Scientist: The target is the universal stress protein in the QAH/OAS sulfhydrylase 3' region of Thermus aquaticus.

Target sequence: MFKTILLAYDGSDHAKRAAAVAKAEAQAHGARLLVVHAYEPVPDYLGEPFFEEALKRRLERAEKVRAEAMALTGVPREDALLLQGRPAEAILQAAIGEKADLIVMGTRGLGAVGSLFLGSQSQKVVAEAPCPVLLVR

Starting minibinder: QPPPRIKLSKELMDTILDGIDNKDSFEELVAKLEAINIEIEEVPYDGFKPEDPDGGFMFKYENGRLFLIDEDGKVYQLRQKQ

A model of the two together, with the target as the first chain:
Amino acid sequence: MFKTILLAYDGSDHAKRAAAVAKAEAQAHGARLLVVHAYEPVPDYLGEPFFEEALKRRLERAEKVRAEAMALTGVPREDALLLQGRPAEAILQAAIGEKADLIVMGTRGLGAVGSLFLGSQSQKVVAEAPCPVLLVR
Amino acid sequence: QPPPRIKLSKELMDTILDGIDNKDSFEELVAKLEAINIEIEEVPYDGFKPEDPDGGFMFKYENGRLFLIDEDGKVYQLRQKQ
């Protein structure tokens, strides 16, 4: 049924549960599991030395998030993509480029507003995805 | 009279970068800066007007002087409180 499953992972509690579900779905279908973590670019109006230091901090955080996802899912480094971009855009581009036939993600990400049941990035992915999206609470 | 120079200490750098990463409001960032003895004063600034597609702040460190430009293009100078 599914051949390529893409897990969108940001390190949130919802994403950790999504990682467990994505791993189980990949095993059940004999599918390739890919992990995507998107980190937002440093604003281009930010001058030095702030730009370089901000980028360093974001990359360090992003590497920790990728390492956590690899530990949770067991995917090798080449299947854990670290992408610079706004999360929904990066997830959608990766799903198209990798020909994913299922996206698995949390309903909410880091910094979610307590009154929302579906985060803004998750809403955009659901609205525009080229394949089914499995949302995990 | 020219504005005083400021050292871009690790504490100041971390405060600014945390504000950017957390998307602090102007008021939130100012409060954090004041907590580490940084004074903020609106100053005239020549000709720069940022376009801000994300609604954030701009910081400019130039010749040892640190400036903050808000969403409306108002320019502030950051100085160490004495």

All structures and effects on binding here are computed, not measured.

What does Ile16Leu do in the first round?

Colleague: Ile16, in the binder's first helix, rests against target Phe50. Computed binding goes up, making this the best design so far. Leucine keeps that contact and may fit the ring better because it branches farther from the backbone, although binder Ile20 loses target Leu46.

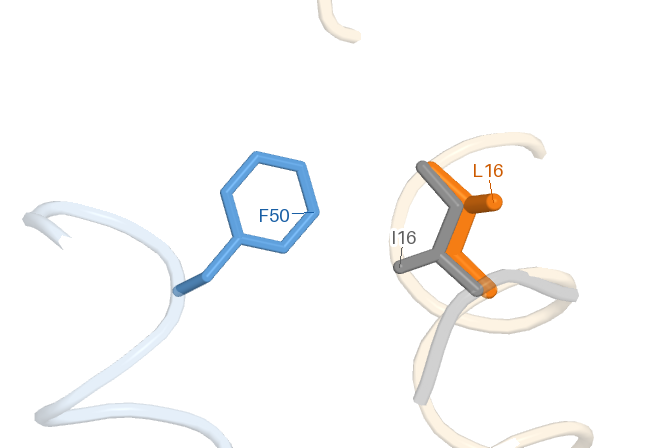
Ile16Leu beside target Phe50, with the old side chain gray, the new one orange and the target blue. Dashes in these pictures mark polar contacts in a single prediction; a bond that most other predictions lack is treated as absent in the text.

Scientist: What if we add Asn37Asp, Glu41Asp and Lys60Arg?

Colleague: None of the original residues touches the target consistently. Predicted binding is essentially unchanged, so the mutations are dropped. Arg60, on the binder's second strand, only grazes target Tyr45, and neither aspartate finds a partner.

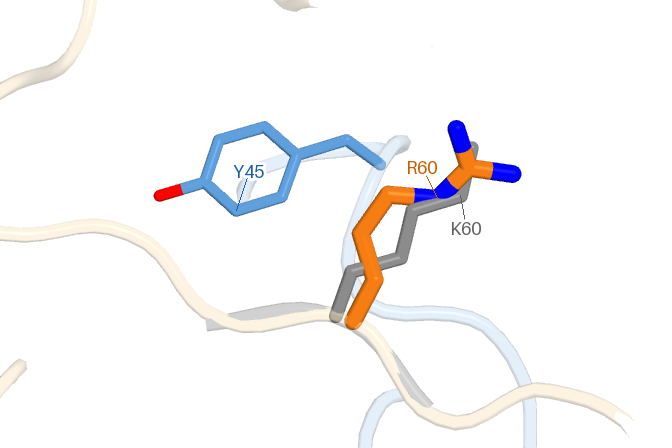
Lys60Arg with target Tyr45.

Scientist: And Asn37Asp and Lys60Arg with Ile69Met?

Colleague: Ile69, on the third strand, also lacks a lasting contact. Computed binding stays level, and nothing is kept. Arg60 now lies against target Tyr45, apparently to little effect, while the other two remain unengaged.

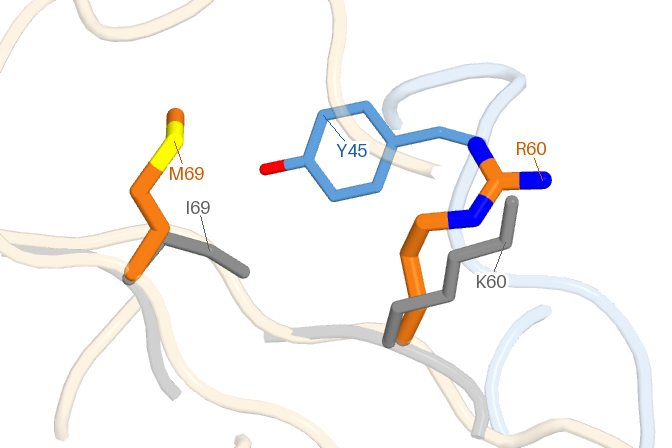
Lys60Arg and Ile69Met with target Tyr45.

Scientist: How about Arg5Lys?

Colleague: Arg5 sits in a binder loop with no regular target partner. The variant is an equivalent predicted binder and is set aside. Lysine preserves the charge and finds no partner either.

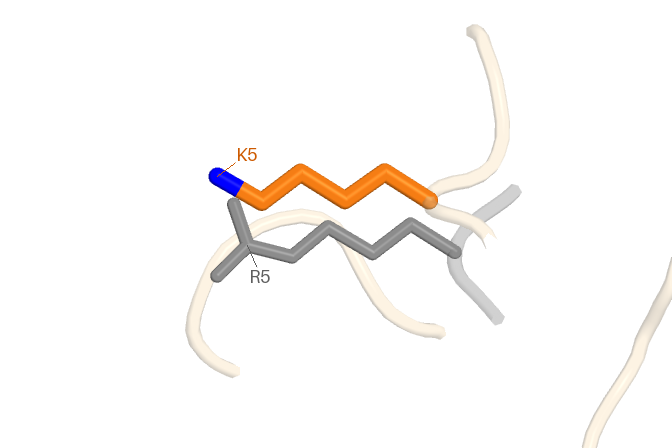
Arg5Lys, with no target residue near enough to show.

Scientist: What comes of Leu16Val, Ile20Leu and Phe59Tyr?

Colleague: Leu16 touches target Phe50, Ile20 skims target Tyr45 and Arg58, and Phe59, on the second strand, meets target Leu46 and Phe50. The combination is predicted to impair binding. No reliable pose emerges, so we can only guess that a shorter side chain or an added hydroxyl disturbs the nonpolar packing.

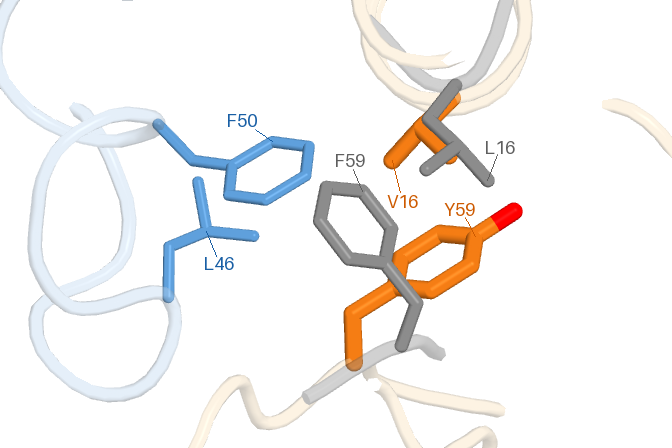
Phe59Tyr and Leu16Val with target Leu46 and Phe50.

Scientist: And Leu8Ile, Phe48Leu and Lys60Arg?

Colleague: Leu8, in a loop, touches target Pro49 and Phe50, while the other two have no stable contacts. Computed binding goes up slightly, and all three mutations carry forward. Ile8 touches only target Phe50, Leu48 and Arg60 stay unengaged, and binder Asp21 loses its salt bridge to target Arg57. These contacts don't explain the gain.

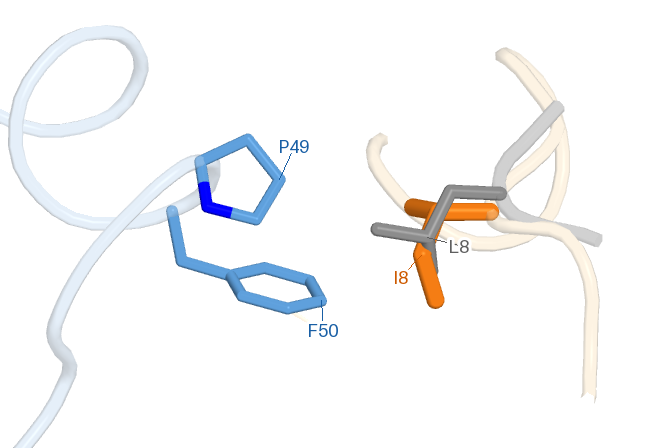
Leu8Ile with target Pro49 and Phe50.

Scientist: What happens with Asp14Gln, Leu16Val and Met58Tyr?

Colleague: Asp14 forms a salt bridge with target Arg57, Leu16 meets target Phe50, and Met58 leans on target Tyr45. This is a far poorer predicted binder. Val16 keeps its contact, but Gln14 hardly reaches Arg57 and Tyr58 disengages. The pose shifts, making some new contacts but separating binder Phe59 from target Leu46 and Phe50. Lost charge pairing and lost packing may both contribute.

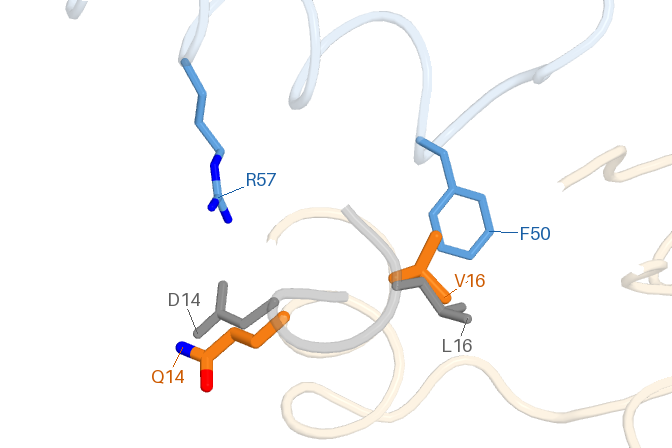
Leu16Val and Asp14Gln with target Phe50 and Arg57.

Scientist: What about Ile8Trp, Asp14Trp and Asp21Thr?

Colleague: Ile8 touches target Phe50, Asp14 pairs with target Arg57, and Asp21 with target Arg58 and Arg61. Computed binding goes down sharply, and the binder cannot be placed with confidence. Removing two acids facing arginines while adding two bulky rings is a plausible cause.

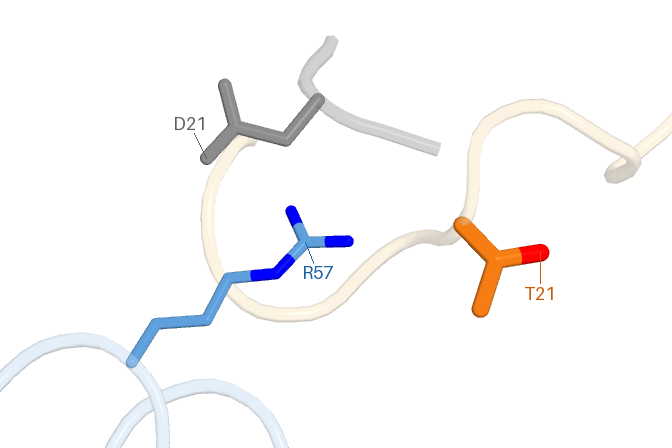
Asp21Thr with target Arg57, the old binder overlaid on the new pose.

Scientist: How do Pro3Tyr, Ile20Leu and Arg65Tyr fare?

Colleague: Only Ile20 reaches the target, brushing its Tyr45 and Arg58. The set is predicted to impair binding greatly. Leu20 settles against target Leu46, and neither new tyrosine engages. Binder Leu66 loses target Phe50, and binder Glu51 approaches target Asp44, so lost packing and repulsion may outweigh the added contacts.

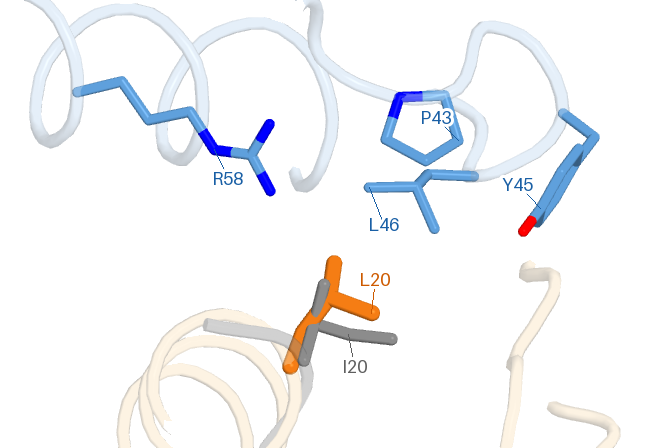
Ile20Leu with target Pro43, Tyr45, Leu46 and Arg58.

Scientist: And Pro3Tyr and Ile20Leu with Asp70Lys?

Colleague: Asp70, on the third strand, has no steady partner, so again only Ile20 starts in contact. This is a slightly better predicted binder and becomes the best design so far. Leu20 meets target Leu46, while Tyr3 and Lys70 stay unengaged. Binder Pro50 gains target Tyr45, and binder Tyr61 forms a backbone hydrogen bond with target Leu46. The contrast suggests Arg65Tyr hurt the previous round, though no single mutation can be credited here.

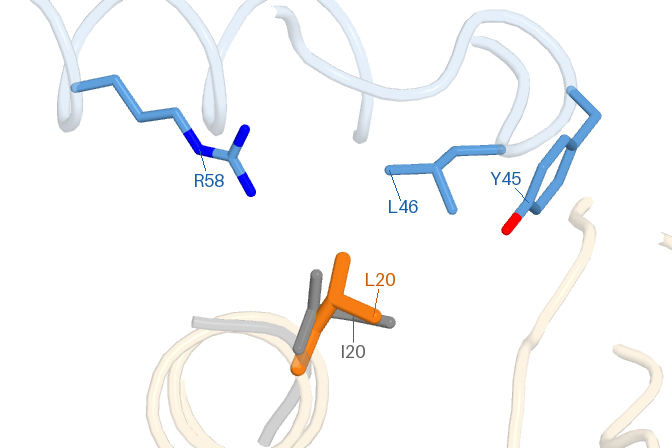
Ile20Leu with target Tyr45, Leu46 and Arg58.

Scientist: What does Asp21Gln do alone?

Colleague: Asp21, in the first helix, pairs with target Arg58 and Arg61. Computed binding hardly moves, so aspartate stays. Glutamine only brushes those arginines, but a new salt bridge from binder Asp52 to target Arg86 may compensate.

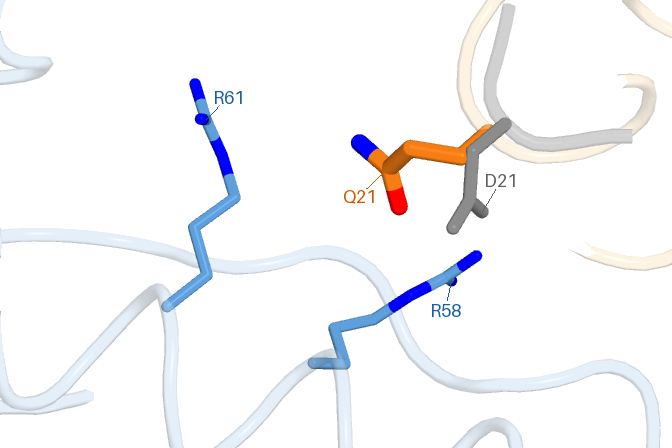
Asp21Gln with target Arg58 and Arg61.

Scientist: And Phe59Val?

Colleague: The Phe59 ring lies against target Leu46 and Phe50. Without it, computed binding goes down steeply. Valine touches both, probably less fully. Binder Leu20 also trades target Leu46 for Pro43, and binder Asp18 loses its salt bridge to target Arg57.

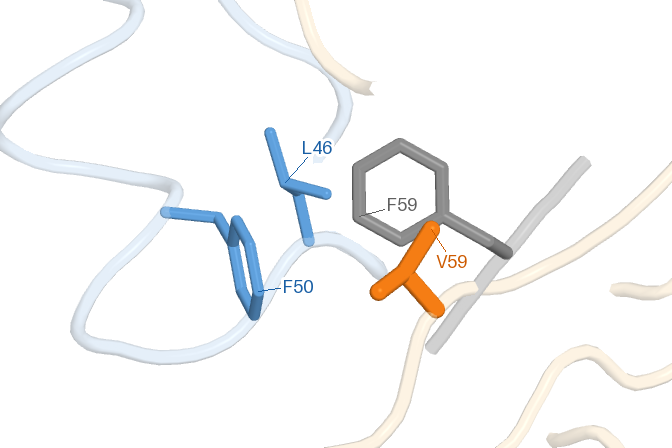
Phe59Val with target Leu46 and Phe50.

Scientist: What follows from Met13Thr, Met58Leu and Tyr61Lys?

Colleague: Met13 covers target Pro49, Phe50 and Glu53, and Met58 covers target Pro43 and Tyr45. Tyr61 touches target Pro49 and Phe50 besides making its backbone bond. The result is a poorer predicted binder. Thr13 and Lys61 retain only Phe50 of those partners, though the lysine hydrogen-bonds to the backbone of target Glu48, and Leu58 scarcely reaches Tyr45. Thinner hydrophobic packing is the likely cost.

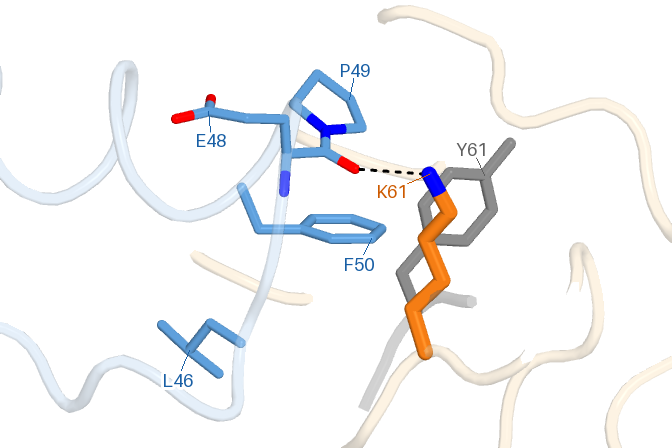
Tyr61Lys with target Leu46, Glu48, Pro49 and Phe50.

Scientist: How about Leu17Trp?

Colleague: Leu17, in the first helix, nestles among target Phe50, Glu53, Ala54 and Arg57. The mutation is predicted to impair binding severely. No dependable pose is found, perhaps because tryptophan is too large for that space.

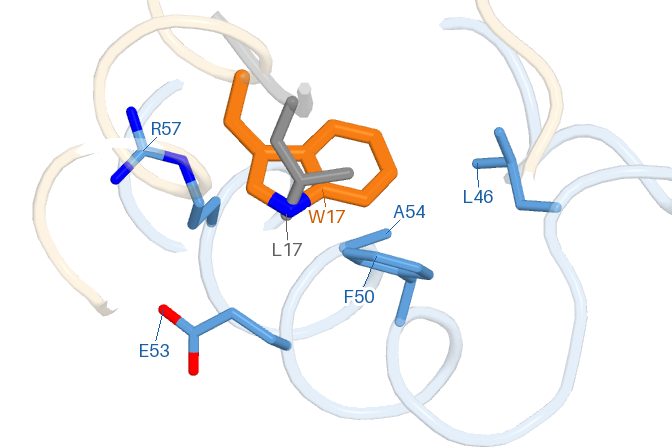
Leu17Trp with target Leu46, Phe50, Glu53, Ala54 and Arg57.

Scientist: And Asp14Trp by itself?

Colleague: Asp14 pairs with target Arg57. Replacing it gives a much poorer predicted binder, with no trustworthy pose. Lost charge, added bulk or both could be responsible.

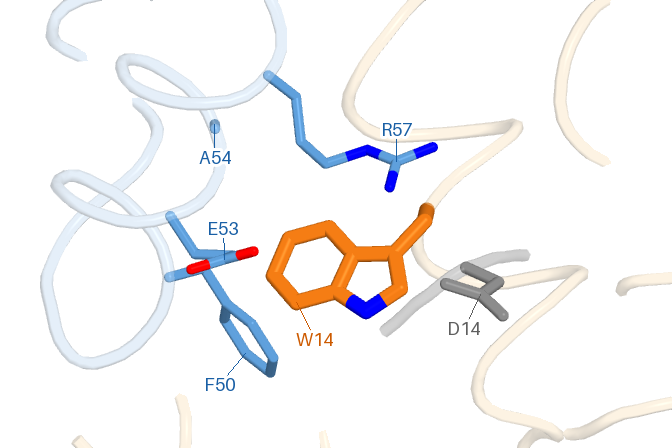
Asp14Trp with target Phe50, Glu53, Ala54 and Arg57.

Scientist: What does Phe59Gly do?

Colleague: It removes the side chain touching target Leu46 and Phe50. Computed binding goes down, though less than with valine. Gly59 makes a backbone hydrogen bond with target Tyr45, which binder Leu20 and Asp54 also now contact. That rearrangement may partly offset the missing ring.

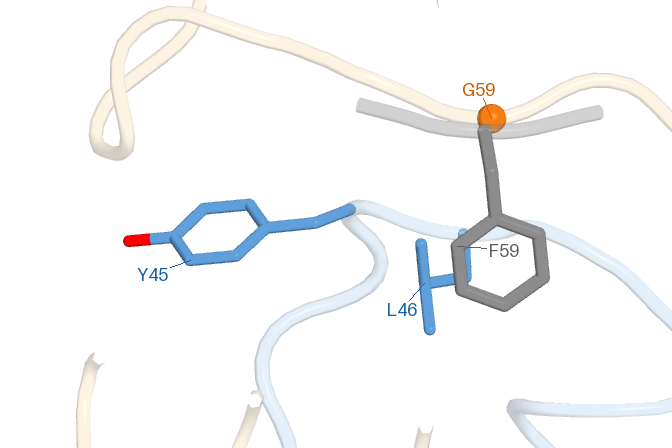
Phe59Gly with target Tyr45 and Leu46, the old binder overlaid on the new pose.

Scientist: And Tyr61Met?

Colleague: Tyr61, on the second strand, bonds to the backbone of target Leu46 and rests on target Pro49 and Phe50. Predicted binding is about the same, and tyrosine stays. Methionine loses that bond and only skims target Glu48, Pro49 and Phe50, so the contacts leave this tolerance unexplained.

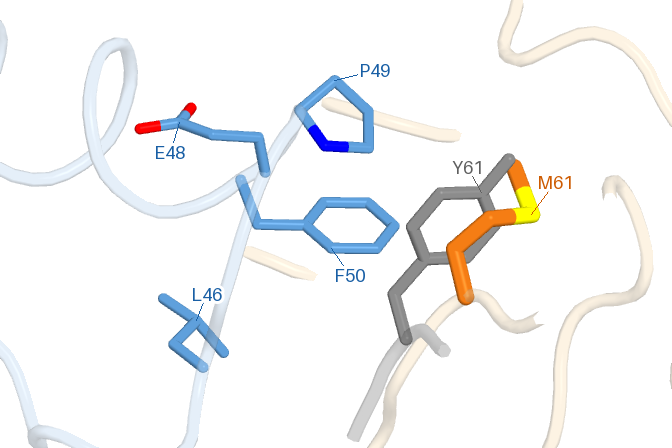
Tyr61Met with target Leu46, Glu48, Pro49 and Phe50.

Scientist: What about Arg60Phe?

Colleague: In the best design so far, Arg60 hydrogen-bonds to the backbone of target Tyr45. The mutation is predicted to improve binding slightly and is kept. Phe60 lies against target Tyr45 and Leu46, whose largely nonpolar surfaces probably suit a ring better than a charged side chain.

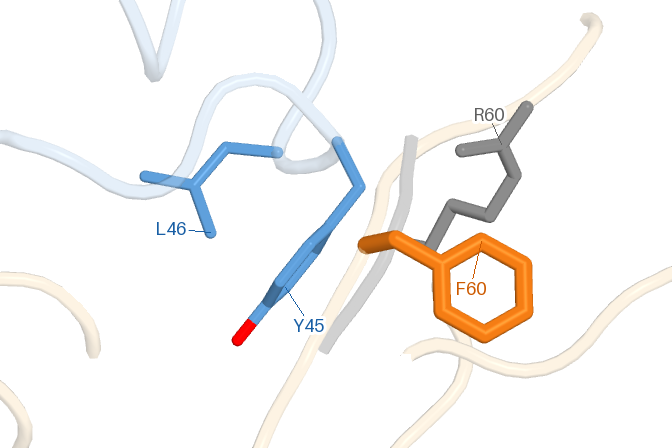
Arg60Phe with target Tyr45 and Leu46.

Scientist: Which design is best overall?

Colleague: That one, carrying Pro3Tyr, Leu8Ile, Ile16Leu, Ile20Leu, Phe48Leu, Lys60Phe and Asp70Lys. It is a far better predicted binder than the start, with moderate confidence in its modelled interface.

Final sequence: QPYPRIKISKELMDTLLDGLDNKDSFEELVAKLEAINIEIEEVPYDGLKPEDPDGGFMFFYENGRLFLIKEDGKVYQLRQKQ

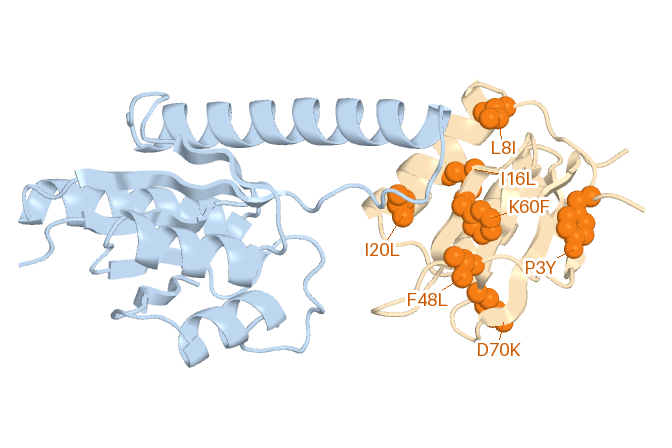
The final complex, with the target pale blue, the binder pale orange and side chains that differ from the start as orange spheres.

Scientist: So what does this target want from a binder?

Colleague: The predictions favor hydrophobic side chains around target Phe50, supplied by binder Ile8, Met13, Leu16, Leu17, Phe59, Tyr61 and Leu66. Single mutations support leucine at binder positions 16 and 17, phenylalanine at 59 and, more modestly, phenylalanine at 60 against target Tyr45 and Leu46. Position 61 tolerates methionine.

They also favor acids facing the target's arginines, with binder Asp14 and Asp18 at Arg57, and Asp21 at Arg58 and Arg61, although glutamine serves about as well at 21. They argue against tryptophan at binder positions 14 or 17, against shrinking Phe59 and, less certainly because other mutations came along, against valine at 16 or tyrosine at 65.